Computed Effects of Nanobody Mutations at a c-Type Cytochrome Surface

The target was a c-type cytochrome from Chengkuizengella, and the binder was a nanobody of 122 residues. Each chain is numbered sequentially from its first residue.

Target sequence: MSKMKKVFIIISLITIFTTACGDNNNVSEENQTSTAVDKNSPAYEIYQQNGCISCHGTDLEGKMGSLTNLQDVGARLNEDEIKNTLLNGKTGTVMPAYGESLSEEDIDTLTSWLSENQ

Starting nanobody sequence: EVQLQASGGGFVQPGGSLRLSCAASGSTSSINSIGWFRQAPGKEREFVSAILLSESGASYYADSVKGRFTISRDNSKNTVYLQMNSLRAEDTATYYCAPPTKGLSARSPDYWGQGTQVTVSS

The two are predicted to dock like this:
């Protein structure tokens, strides 16, 4: 009779984990849509440390209108286009060139990360 | 290396105006734009406005200052201006001018200079 109660307790623990994820994450509000950003990733650290937040925002939402929104940039630009923008900036805009200040490894890390934003 | 020096800060009442100046000296050939940034105590430095040094002179603004601030330049004087109108208490900060080039936020304070204090209070 009581063997299934231990299984229910385990299920309860799983629910607690999902609830804990829910209040800091994730679950219902995982909104793993374009607004959910993993701020603990190496890519985000590069993004933050190099001042990208000033124009693109803490959640990639853009702070200078829709031109600076990065939440779906991978749907608009392919990896080569993203990498080129990071390396050379964007002509006719104030988007800086990072090719001389960031390593190629850091550029590739940002590129892969941004390209995943569909 | 280019040197950018911000000036023109001061004390002003809410609703007032100030005009900041950013004088460039040294070699400016390596920069394509000049930006204004500000930092209030305990906050991260934030973008305010930028202007391209090309003939187009295209200008850009943070959403928080659009319609109140105007950036301009005088090519003959190698100087960029920030006209700040309808000032609010939230505009209180140290204002810096710098190129929005790679690595600006990671650069030492020497690259940013001393800045100029703007204080908006009644």
């Amino acid at each position: 009779m009581s063997k299934m109660k231990k299984v229910f307790i385990i299920i309860s623990l799983i629910t607690i984990f999902t609830t804990a994820c829910g209040d800091n994450n994730n679950v219902s509000e995982e909104n793993q849509t374009s607004t959910a950003v993993d701020k603990n990733s190496p890519a985000y650290e590069i993004y933050q440390q190099n001042g990208c937040i000033s124009c693109h925002g803490t959640d990639l939402e853009g702070k200078m209108g829709s031109l600076t929104n990065l939440q779906d940039v991978g749907a608009r630009l392919n990896e080569d286009e993203i990498k080129n923008t990071l390396l050379n900036g964007k002509t006719g805009t104030v988007m800086p060139a990072y090719g001389e200040s960031l390593s190629e490894e850091d550029i590739d890390t940002l590129t892969s990360w941004l390209s995943e934003n569909q | 290396e280019v040197q950018l020096q911000a000036s023109g800060g001061g004390f002003v009442q809410p609703g007032g105006s100030l005009r900041l100046s950013c004088a460039a000296s040294g070699s400016t050939s390596s920069i394509n734009s000049i930006g204004w940034f500000r930092q209030a105590p305990g906050k991260e430095r934030e973008f305010v406005s930028a202007i391209l040094l090309s003939e187009s002179g295209a200008s850009y603004y943070a959403d928080s200052v659009k319609g109140r601030f105007t950036i301009s330049r005088d090519n003959s004087k190698n100087t960029v201006y920030l006209q700040m109108n309808s000032l609010r208490a939230e505009d209180t900060a140290t204002y810096y001018c710098a190129p929005p080039t790679k690595g600006l936020s990671a650069r030492s304070p020497d690259y940013w200079g001393q800045g100029t204090q703007v204080t908006v209070s009644s």

The structures and the binding outcomes described here were all computed; nothing was measured. The target surface considered here combined a short helical stretch (Q48, I53, S54, C55) with N88 and several loops. One loop carried K63, M64 and G65, and a longer one ran from G89 to S101. Nonpolar side chains were exposed at M64, V94, M95, P96 and A97, while K63, K90 and E100 supplied charge. The glycines G89 and G92 have no side chain to offer, so a binder can meet them mainly through their backbone. The starting nanobody could not be placed on this surface with confidence, so its own contacts are unknown. Each mutant below was compared with the working design, meaning the best design reached by that point.

The first mutant, P100M/S105Q, changed two residues of CDR3. It was predicted to stabilize the complex by a large margin, and both mutations entered the working design. In the new model M100 lay against V94 of the target, whereas Q105 held no lasting contact. A long, flexible, nonpolar side chain suits a valine surface, which may account for part of the gain, but the two mutations were not separated.

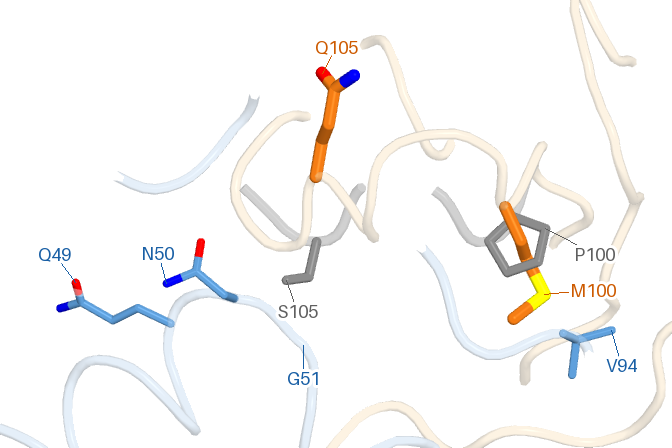
Close-up of P100M and S105Q, with old side chains in gray, new ones in orange and target residues Q49, N50, G51 and V94 in blue. Dashes in these pictures mark polar contacts in a single prediction; the description keeps to bonds found in a majority of the models.

S33W/A106N paired a mutation in CDR1 with one in CDR3. The mutant was a far poorer predicted binder, and the working design was kept. There, S33 had only grazed V94 and A106 had rested on N50; the mutant had no reliable placement from which to read new contacts. Swapping a small residue for bulky tryptophan at 33 and a nonpolar one for polar asparagine at 106 may each have contributed.

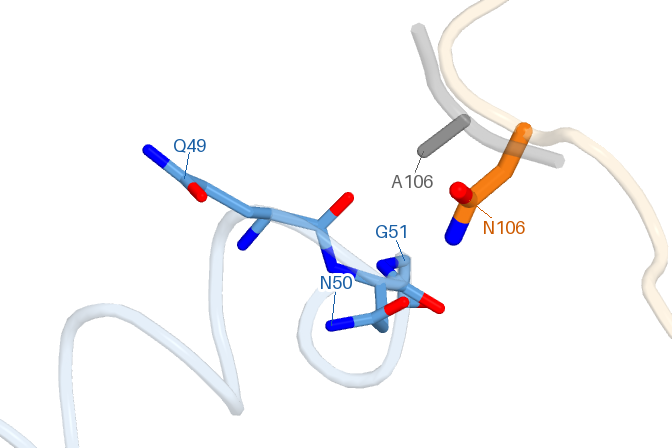
Close-up of A106N, with the mutant laid onto the earlier design's pose and target residues Q49, N50 and G51 shown.

A50F/T101F/K102Y/G103S altered one residue of CDR2 and three neighbours in CDR3. Predicted affinity fell sharply, and none of the four was retained. In the working design A50 sat against V94, K102 formed a salt bridge with E100 of the target, and T101 and G103 lightly touched the P96–A97 stretch. The mutant could not be placed confidently. Tyrosine cannot replace the positive charge of K102, one plausible cost among several.

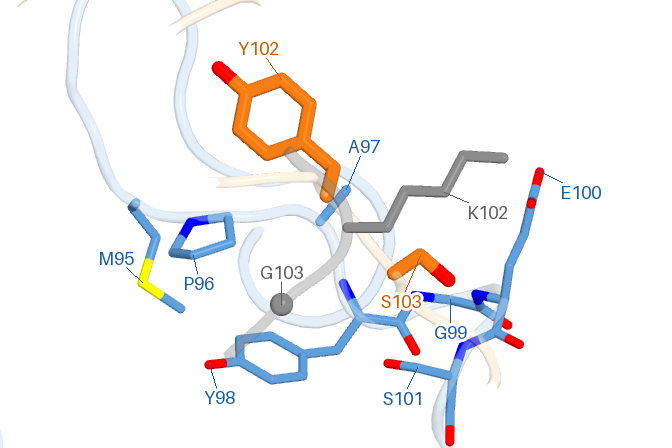
Close-up of K102Y and G103S, with the mutant laid onto the earlier design's pose and target residues M95 to S101 shown.

Four CDR3 mutations were combined in M100L/T101D/L104F/R107Y. By the model this mutant was less likely to bind, though the drop was not among the largest, and the working design stood. L100 still covered V94, F104 reached P96 as well as G51, and Y107 touched Q48 in addition to Q49. Against these contacts, the salt bridge between K102 and E100 disappeared, as did the hydrogen bond from the backbone of residue 104 to Y98. Added aromatic surface apparently did not repay the lost polar contacts.

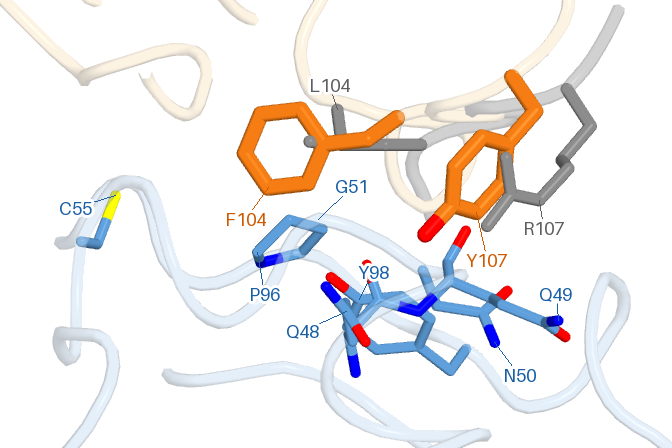
Close-up of L104F and R107Y, with target residues Q48, Q49, N50, G51, C55, P96 and Y98 shown.

M100P/K102G/G103S/A106K returned position 100 to its starting proline and changed three other CDR3 residues. It was predicted to destabilize the complex severely, so all four mutations were dropped. No dependable pose remained. The mutant gave up the methionine that had covered V94, the lysine that had paired with E100 and the alanine that had rested on N50. Glycine at 102 has no charge to offer E100, but the share of each mutation in the loss cannot be told.

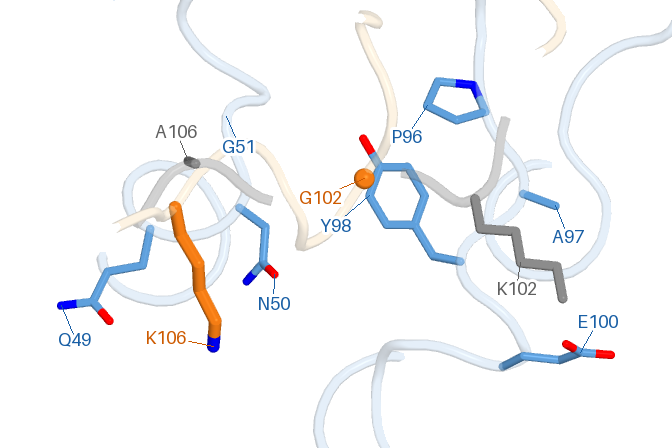
Close-up of A106K and K102G, with target residues Q49, N50, G51, P96, A97, Y98 and E100 shown.

In S33R/T101S/G103T/L104I, one CDR1 mutation accompanied three in CDR3. The model rated this mutant far less likely to bind, and the working design was unchanged. R33 did gain contacts: its side chain hydrogen-bonded to the backbone of T93 and lay along V94. Residue 104, however, lost its packing against G51 and its backbone hydrogen bond to Y98, leaving only light touches to N50 and Y98. The new arginine contacts evidently did not offset the damage elsewhere, although the mutations were not tested singly here.

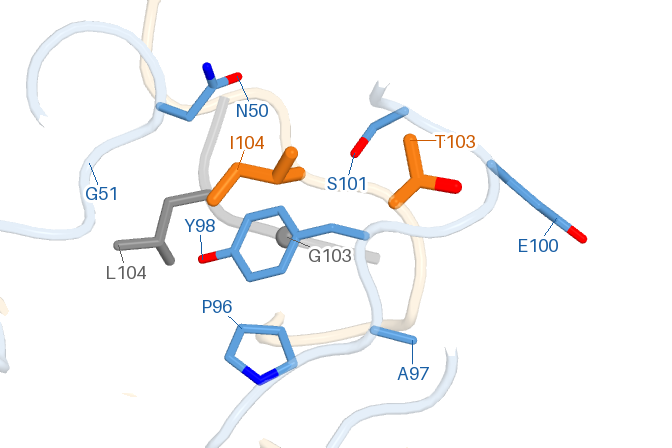
Close-up of L104I and G103T, with target residues N50, G51, P96, A97, Y98, E100 and S101 shown.

N32H was a single mutation in CDR1. Predicted affinity rose clearly, and H32 was carried forward. Neither N32 nor H32 made a lasting contact with the target. The recorded difference lay in CDR3, where R107 gained a hydrogen bond to Q49. How a change at 32 led to this is not shown by the contacts.

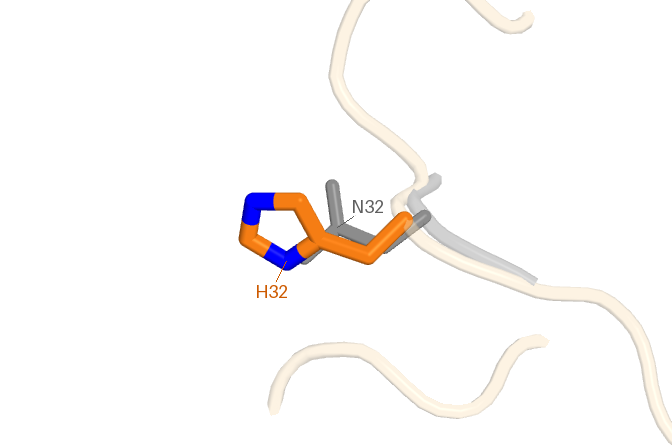
Close-up of N32H, with no target residue close enough to be drawn.

I31L, next to that position, exchanged one nonpolar side chain for another of the same size. The mutant was a poorer predicted binder, and I31 stayed in place. Neither residue held a steady contact with the target, and no other contact change was recorded, so the contacts leave the result unexplained.

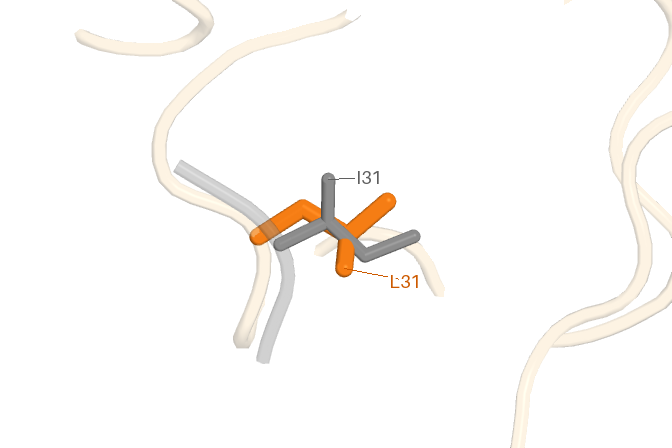
Close-up of I31L, with no target residue close enough to be drawn.

G103S tested a single position in CDR3. It was predicted to destabilize the complex strongly, and the glycine was retained. In the working design the backbone of G103 hydrogen-bonded to the backbone of A97. With serine that bond was gone, and so were the contacts of L104 with G51 and Y98 and of A106 with N50. Even a small added side chain seems to have been poorly tolerated here.

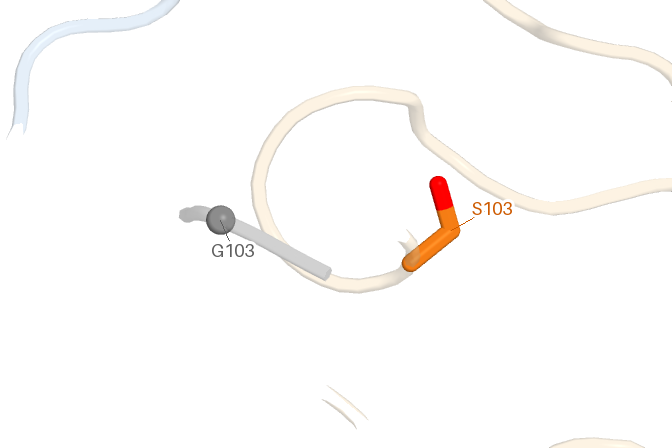
Close-up of G103S, with the old binder laid onto the new pose and no target residue close enough to be drawn.

S33D/R107S joined a CDR1 mutation to one in CDR3. Its predicted affinity was much lower, and neither mutation was kept. D33 still only brushed V94, while S107 lost both the hydrogen bond and the packing that R107 had made with Q49. Binder residue D63 gained contact with K63 of the target, but framework contacts from F37 to S54 and from E44 to Q48 and I53 were lost. Serine is too short to replace arginine's reach, which may explain part of the fall.

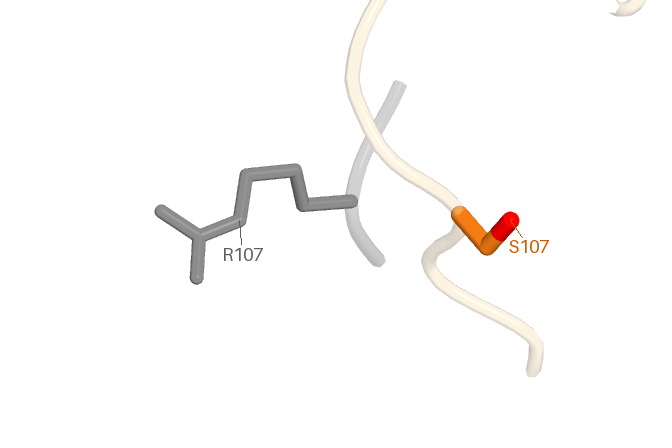
Close-up of R107S, with the old binder laid onto the new pose and no target residue close enough to be drawn.

L104T replaced a nonpolar CDR3 side chain with a smaller, partly polar one. The mutant was a far poorer predicted binder, and L104 remained. T104 moved to S101 and gave up both the packing on G51 and the backbone hydrogen bond to Y98. The salt bridge between binder E46 and target K63 was lost too. Threonine offers less nonpolar surface than leucine, a likely contributor.

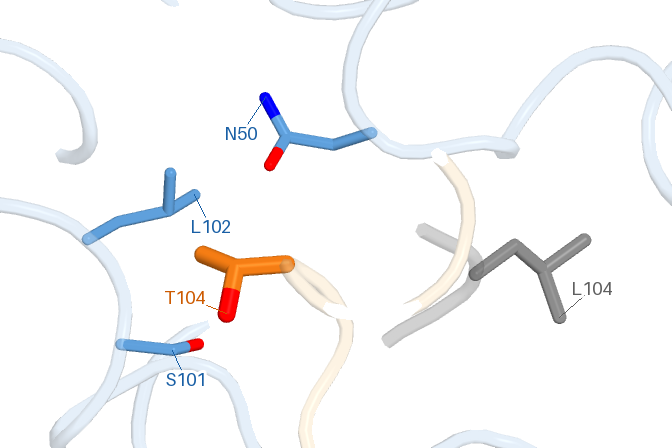
Close-up of L104T, with the old binder laid onto the new pose and target residues N50, S101 and L102 shown.

G103L placed a large nonpolar side chain where the glycine had been. By the model it was far less likely to bind, and the working design was again kept. L103 packed against Y98 and S101, but the backbone bond to A97 was lost, along with both contacts of L104 and that of E44 with I53. The bulk of leucine probably displaced the loop from its earlier fit.

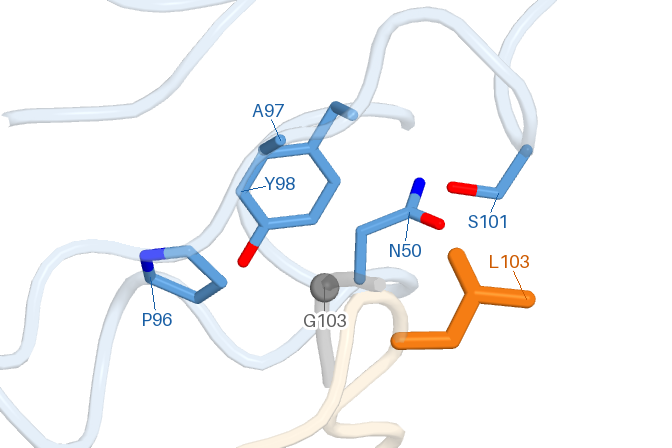
Close-up of G103L, with target residues N50, P96, A97, Y98 and S101 shown.

S33N/M100T/T101V/R107K spread four mutations over CDR1 and CDR3. The complex was predicted to be greatly destabilized, and none of them was adopted. The mutant had no trustworthy pose, so only the contacts at stake can be named: M100 on V94, R107 on Q49, and the slight touches of S33 and T101. Threonine is shorter and more polar than methionine, and so less suited to V94, but the mutations cannot be ranked against one another.

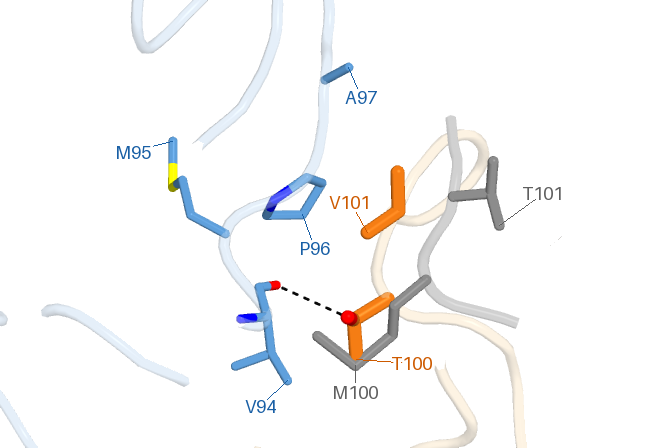
Close-up of M100T and T101V, with target residues V94, M95, P96 and A97 shown.

A106Q was a single CDR3 mutation. Predicted affinity dropped steeply, and A106 was retained. Q106 found no lasting partner, whereas A106 had rested on N50; L104 also lost its backbone hydrogen bond to Y98. Binder residue Y60 gained contact with T93, without rescuing the prediction. A longer, polar side chain appears to have fitted this position badly.

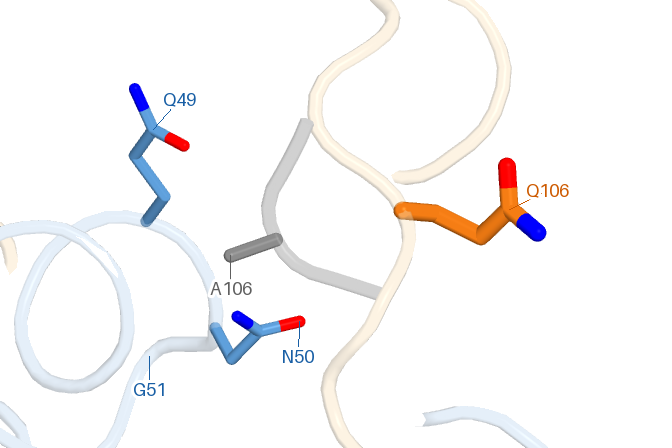
Close-up of A106Q, with target residues Q49, N50 and G51 shown.

M100L/L104G changed two nonpolar residues of CDR3. The mutant was predicted to bind far more weakly, and the working design held. L100 kept its place on V94, but G104 only skimmed N50, Y98 and S101. New hydrogen bonds, from the backbone of G103 to S101 and from R107 to N50, did not make up the difference. Since V94 remained covered, the missing side chain at 104 is the likelier cause.

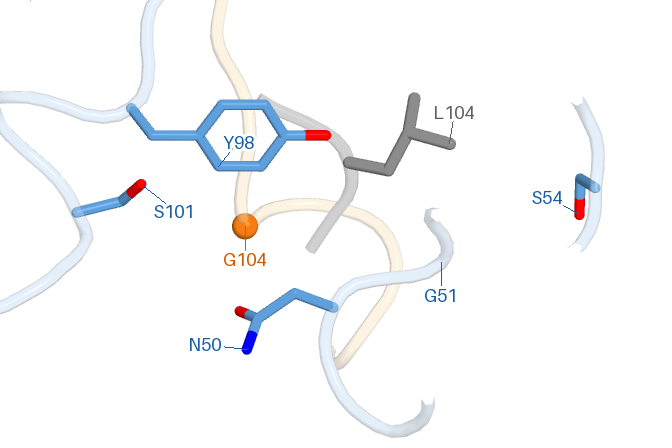
Close-up of L104G, with target residues N50, G51, S54, Y98 and S101 shown.

I31L/H32Y/S33A/A106W combined three adjacent CDR1 mutations with one in CDR3. The mutant was a better predicted binder by a clear margin, and all four mutations entered the working design. The side chain of Y32 hydrogen-bonded to the backbone of G92 and T93, and W106 lay across V94 and P96. F47 also gained V94, Y60 gained T93, and binder D63 gained target K63. In exchange, A50 left V94, K102 lost its salt bridge with E100, and G103 lost its backbone bond to A97. The broad aromatic face of tryptophan suits a nonpolar patch, though no single mutation can be credited; I31L alone had been unfavorable in the earlier background.

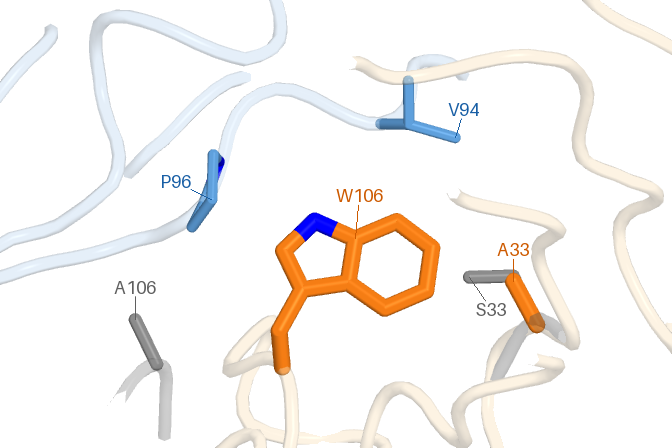
Close-up of A106W and S33A, with the old binder laid onto the new pose and target residues V94 and P96 shown.

This last mutant was the best design overall, predicted to bind far better than the starting nanobody. It differed from the start by I31L, N32Y, S33A, P100M, S105Q and A106W.

Final nanobody sequence: EVQLQASGGGFVQPGGSLRLSCAASGSTSSLYAIGWFRQAPGKEREFVSAILLSESGASYYADSVKGRFTISRDNSKNTVYLQMNSLRAEDTATYYCAPMTKGLQWRSPDYWGQGTQVTVSS

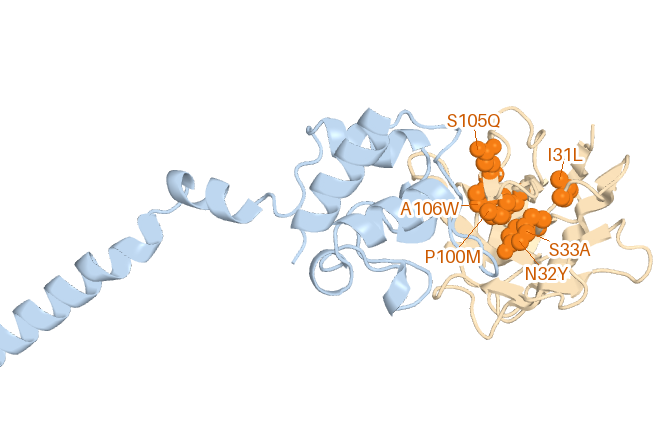
The whole final complex, with the target in pale blue, the binder in pale orange and the side chains that differ from the start as orange spheres.

The predictions favored a binder that covers V94 and P96 with nonpolar side chains while bonding to the exposed backbone nearby. In the final model M100 and W106 shared that patch, with F47 also on V94. Methionine was the best residue tried at 100; leucine kept the V94 contact but appeared only in weaker combinations. At 106, asparagine, lysine and glutamine all accompanied large losses, glutamine on its own, so polar side chains are best avoided there. Leucine was favored at 104, where it finally met G89, K90 and P96 and paired its backbone with that of A97; threonine alone was costly, and phenylalanine, isoleucine and glycine fared poorly in combinations.

Glycine was favored at 103, since serine and leucine each failed alone, even though its bond to A97 was absent at the end. Position 32 favored a side chain able to reach the backbone of G92 and T93, as tyrosine did. Position 33 may call for a small, uncharged residue: alanine came with a gain, while tryptophan, arginine, aspartate and asparagine came with losses, always in company. In the framework, acidic E46 and D63 matched the positive charge of target K63 and merit keeping. The salt bridge from K102 to E100 seems dispensable, as the best design lacked it, and the need for R107 remains unsettled because it was never changed alone.